The target is a nuclear transport factor 2 family protein from Actinomycetes, possibly a single domain of a larger chain. Its site joins a stretch near the N-terminus, running from loop into helix, with a strand and its flanking loops. The binder is a 124-residue nanobody, numbered sequentially along its chain. All structures and outcomes described here are computed, not measured.

Target sequence: MPDLPAPAAQAWDAIDRRDWADLRPLLHPYLHWHDRDVALRGRSHVMAHLADHPTPRPPDEVEVRDGQVYRWVRRLLPRPGVRNR

Starting nanobody: QVQLVESGGGSVQAGGSLRLSCAASGSLSSFLATAWFRQAPGKGREGVAVIGNKTDYADAVKGRFTISQDNAKNTLYLQMNSLKPEDTAMYYCAASNFWSARRSAFDFALYNYWGQGTQVTVSS

Initially, the binder's CDR3 forms backbone-to-backbone hydrogen bonds along the target strand, pairing N97 with V64, W99 with V62 and A101 with D60. L32 in CDR1 and N53 in CDR2 meet the target's N-terminal stretch. Mutations always refer to the binder, and each candidate is compared with the incumbent, the best design so far.

## Candidate 1: F98L

F98 in CDR3 rests against the target's E63. Leucine is predicted to be tolerated, without displacing the incumbent. It retains that contact, suggesting that an aromatic ring is unnecessary here.

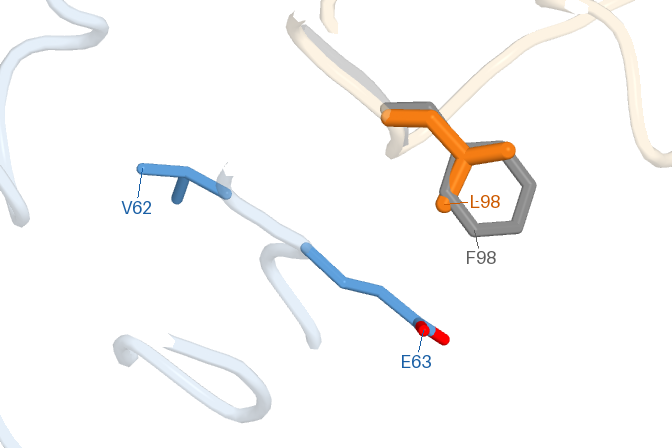
F98L beside target V62 and E63, with the old side chain gray, the new one orange and target residues blue. Dashes in these pictures mark polar contacts in a single prediction; some don't hold up in repeat predictions, and the text doesn't count them.

## Candidate 2: W99E

W99 in CDR3 contacts target D3, L4, P5, D60, E61 and V62, and hydrogen-bonds to the backbones of D3 and V62. Glutamate is strongly disfavored by the calculation and is discarded. No reliable binding geometry emerges, plausibly because a small, negative side chain replaces a broad ring among nonpolar and acidic neighbors.

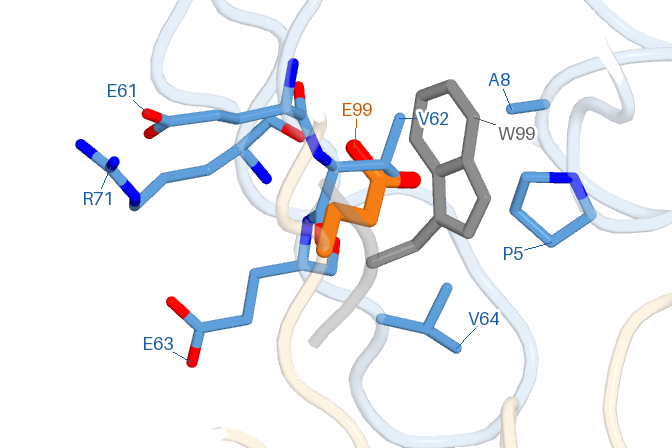
W99E laid onto the earlier design's pose, near target P5, E61, V62 and E63.

## Candidate 3: W99Y

Tyrosine replaces the same tryptophan, which spans target D3 to P5 and D60 to V62. The candidate scores below the incumbent and is dropped. Y99 keeps the hydrogen bonds but loses packing with D3, D60 and E61, so the smaller ring probably covers too little surface. Binder R102 also comes near the target's similarly charged R75.

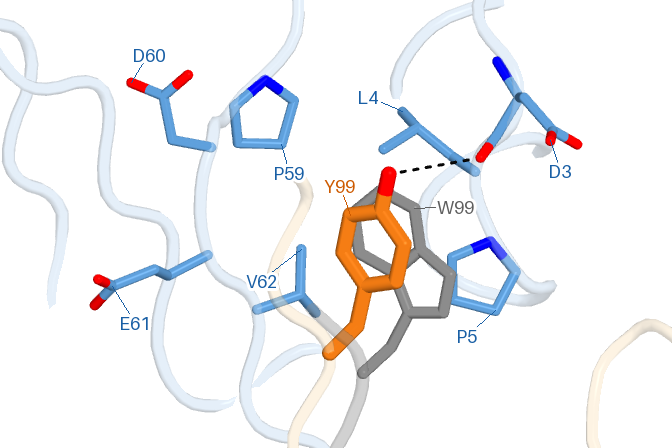
W99Y with target D3 to P5 and P59 to V62.

## Candidate 4: A101P

A101 in CDR3 lies against target D60 and shares a backbone hydrogen bond with it. Proline is predicted to be severely damaging, and alanine stays. The complex cannot be modelled with confidence. Proline lacks an amide hydrogen and restricts the backbone, either of which could disrupt pairing with the strand.

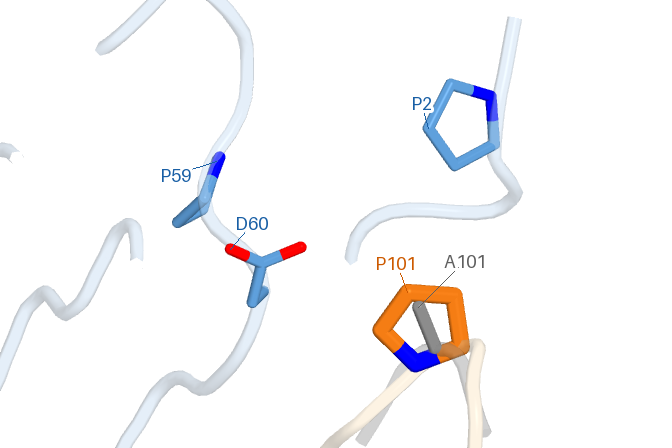
A101P near target P2, P59 and D60.

## Candidate 5: N53R

N53 in CDR2 touches target D3 and hydrogen-bonds to its backbone. Arginine scores level with the incumbent, which is retained. R53 still touches D3 but bonds to the backbone of L4 instead. No salt bridge appears, so this seems an even exchange.

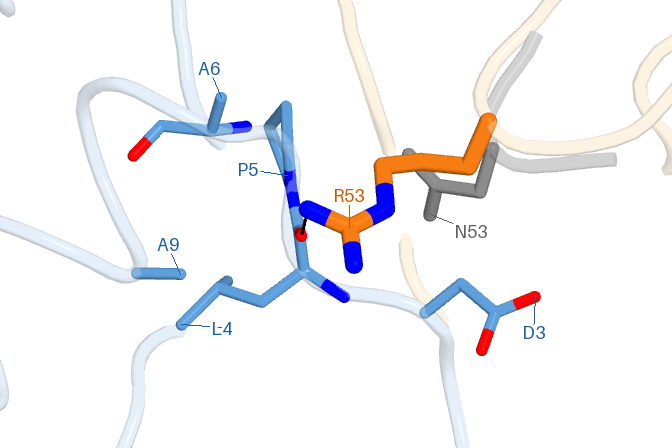
N53R alongside target D3, L4, P5 and A6.

## Candidate 6: L32M

L32 in CDR1 sits on a nonpolar patch formed by target P5, P7 and V64. With methionine the modelled interface is about as good, and leucine remains. M32 keeps these partners and reaches V62, while binder W99 loses its packing there; gain and loss may cancel.

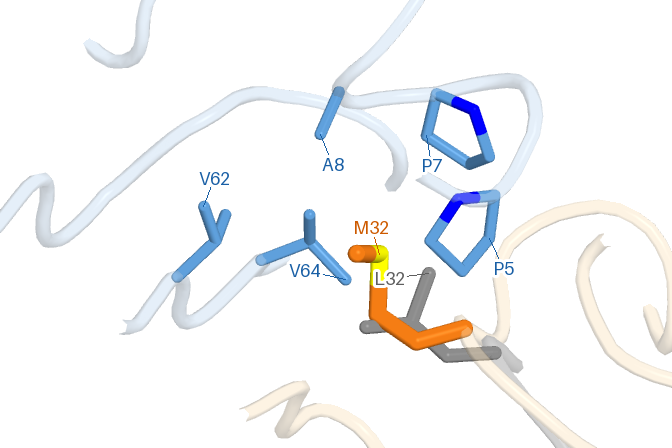
L32M among target P5, P7, V62 and V64.

## Candidate 7: A101G

Glycine removes the methyl group of A101, the residue paired with target D60. The calculation is indifferent, leaving the incumbent in place. Packing against D60 disappears while the backbone hydrogen bond survives. Together with the proline result, this implies that the main chain matters more than the side chain.

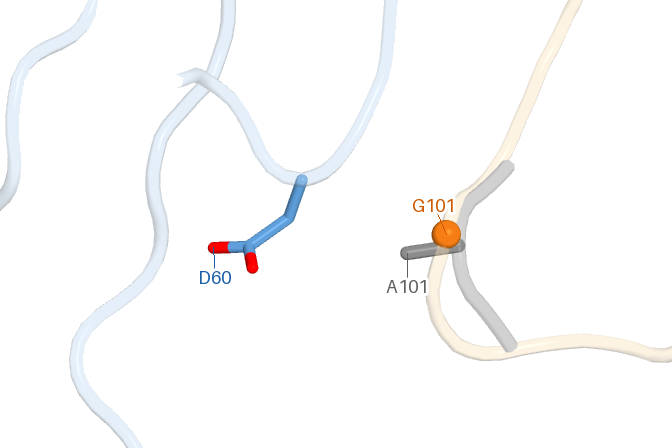
A101G next to target D60.

## Candidate 8: L32F

Phenylalanine takes the place of L32 against target P5, P7 and V64. The modelled interface deteriorates sharply, and the mutation is rejected. F32 gains V62 but loses P7. Since methionine reaches V62 without giving up P7, the rigid ring probably fits this patch less well than an aliphatic chain.

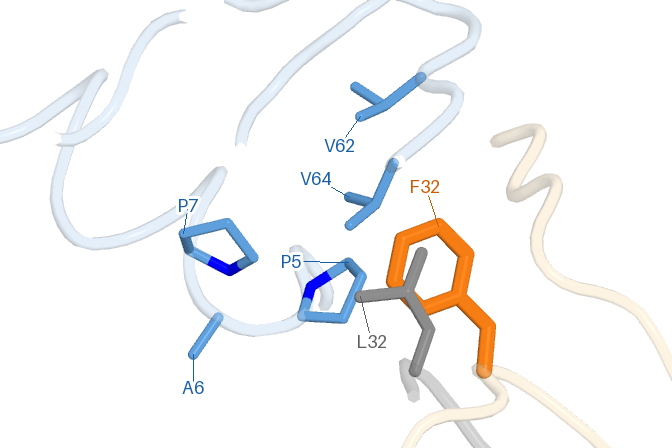
L32F with target P5, A6, P7, V62 and V64.

## Candidate 9: S30I

S30 in CDR1 only grazes target V64. Isoleucine is predicted to be neutral and is not adopted. I30 settles against the target's loop residue G67, and binder N53 picks up P5, but these additions bring no evident benefit.

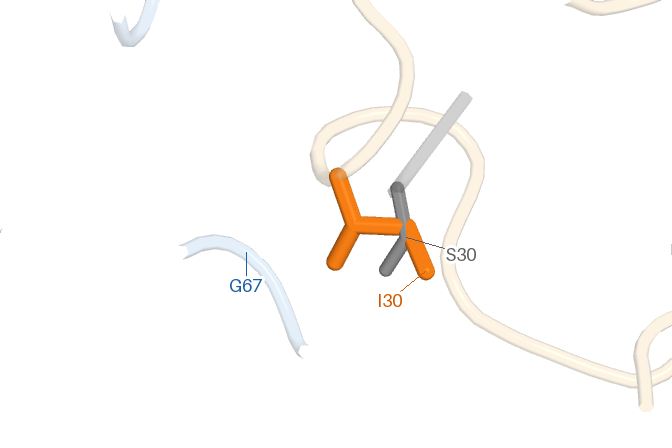
S30I beside target G67.

## Candidate 10: S30A

Alanine removes the hydroxyl from S30, at the fringe of target V64. This candidate scores alongside the incumbent, so serine stays. A30 makes the same faint contact, suggesting that the hydroxyl contributes little.

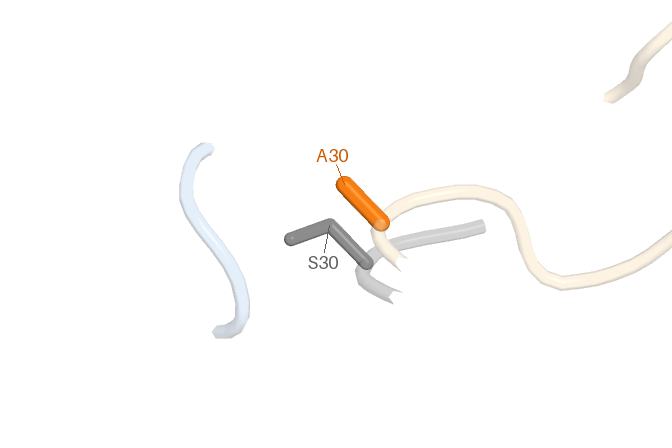
S30A, with no target residue close enough to be drawn.

## Candidate 11: F31H

F31 in CDR1 has no persistent contact with the target. Histidine is favored by the calculation, and this candidate becomes the incumbent. H31 has no stable partner either. Binder N53 gains contact with target P5, but that also happens in candidate 9 without benefit, so the contacts leave the improvement unexplained.

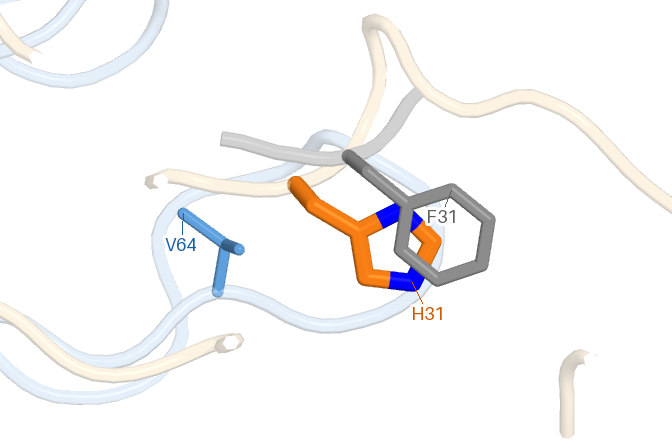
F31H in the vicinity of target V64.

## Candidate 12: S30G

In the H31 background, S30 brushes target V64 and G67. Its replacement by glycine is predicted to be tolerated, though the incumbent stands. G30 lightly touches both residues and also P7. As with alanine, little seems to depend on the serine side chain.

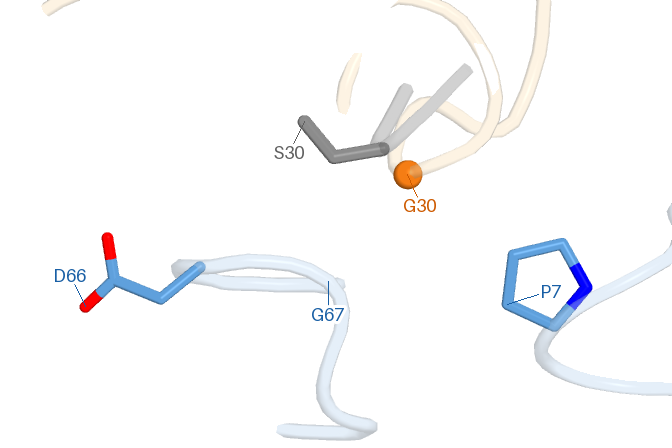
G30 replacing S30 (S30G) near target P7, D66 and G67.

## Candidate 13: W99L

In the incumbent, W99 covers target L4, P5 and D60 to V62, with a backbone hydrogen bond to V62. The leucine variant is expected to be a far weaker binder and is abandoned. It yields no trustworthy pose. Hydrophobicity alone thus seems insufficient: all the substitutions here point to a need for a large aromatic surface.

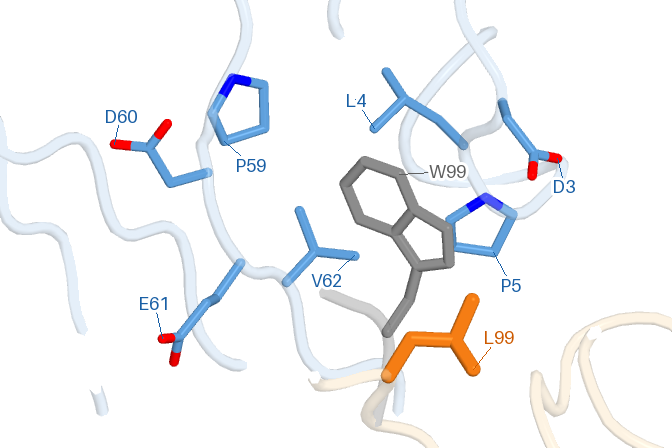
W99L amid target D3 to P5 and P59 to V62.

## Candidate 14: F98Q

Glutamine replaces F98, whose ring lies against target E63. The calculation disfavors the change, so phenylalanine is kept. Q98 loses E63 and only skims V62, while binder N53 loses a hydrogen bond to D3. Given that leucine is tolerated, this position probably needs nonpolar bulk against the glutamate's carbon chain.

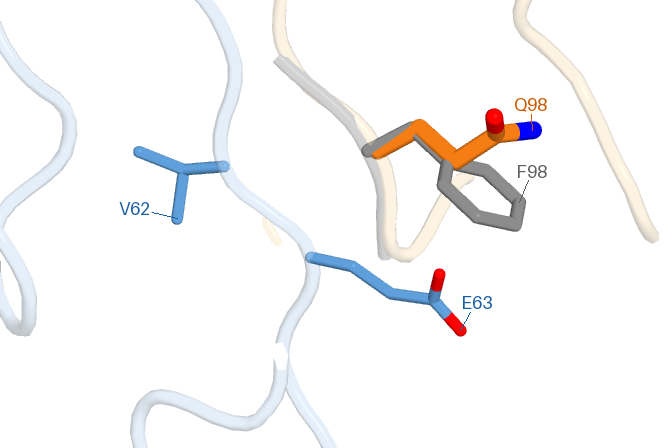
F98Q near target V62 and E63.

## Candidate 15: S30I

Isoleucine again replaces S30, now with H31 adjacent and the serine in marginal contact with target V64 and G67. The mutation is predicted to be advantageous and joins F31H in the incumbent. I30 lies against D66 as well as G67. Because candidate 9 reaches only G67 and gains nothing, H31 may position CDR1 so that isoleucine covers more of the target loop.

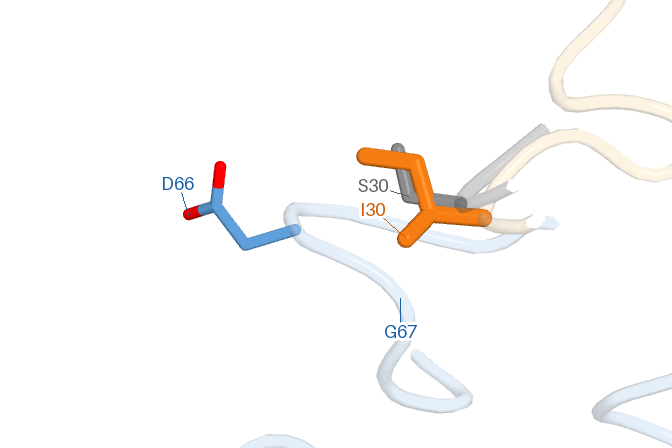
S30I with target D66 and G67.

## Candidate 16: N53S

N53 now contacts target D3, L4 and P5, hydrogen-bonding to both the backbone and the side chain of D3. Serine scores above the incumbent and is carried forward. S53 preserves all these interactions, so the contacts offer no direct explanation. A shorter side chain may form the same bonds with less loss of flexibility.

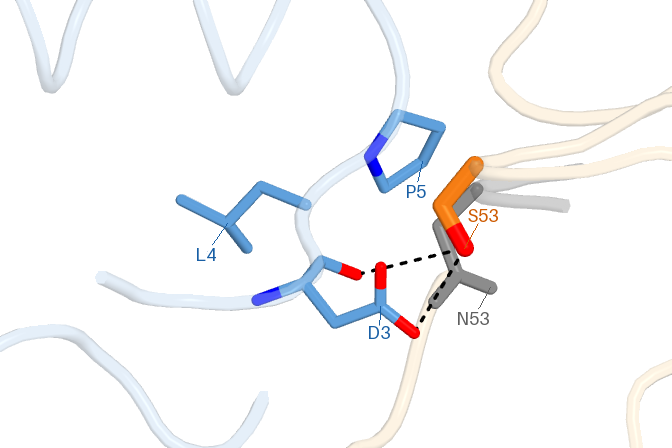
N53S beside target D3, L4 and P5.

## The resulting design

The best design combines S30I, F31H and N53S. It scores far above the starting nanobody, and its interface is predicted with confidence.

Final nanobody: QVQLVESGGGSVQAGGSLRLSCAASGSLSIHLATAWFRQAPGKGREGVAVIGSKTDYADAVKGRFTISQDNAKNTLYLQMNSLKPEDTAMYYCAASNFWSARRSAFDFALYNYWGQGTQVTVSS

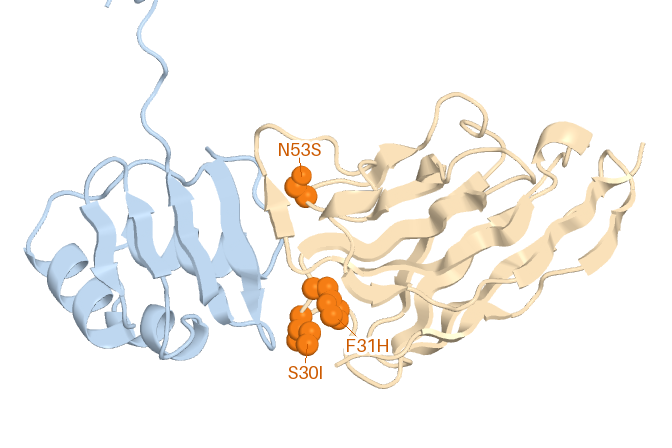
The whole final complex, with the target pale blue, the binder pale orange and the side chains that differ from the start as orange spheres.

The predictions favor a CDR3 that pairs through its backbone at positions 97, 99 and 101 with target V64, V62 and D60. Tryptophan at 99 bridges that strand and the target's L4 and P5. Position 98 suits phenylalanine or leucine against E63, and 101 accepts alanine or glycine. Binder R102 remains near target R75, a possible repulsion that is untested.

Around this core, the calculation prefers leucine or methionine at binder position 32, over target P5, P7, V62 and V64, and a small hydrogen-bonding serine at 53, facing D3. Histidine at 31 is favored despite lacking a stable contact, and only in its presence does isoleucine at 30 help, lying against D66 and G67. The changes predicted to weaken binding, and so best avoided, are smaller or acidic residues at 99, proline at 101, phenylalanine at 32 and glutamine at 98.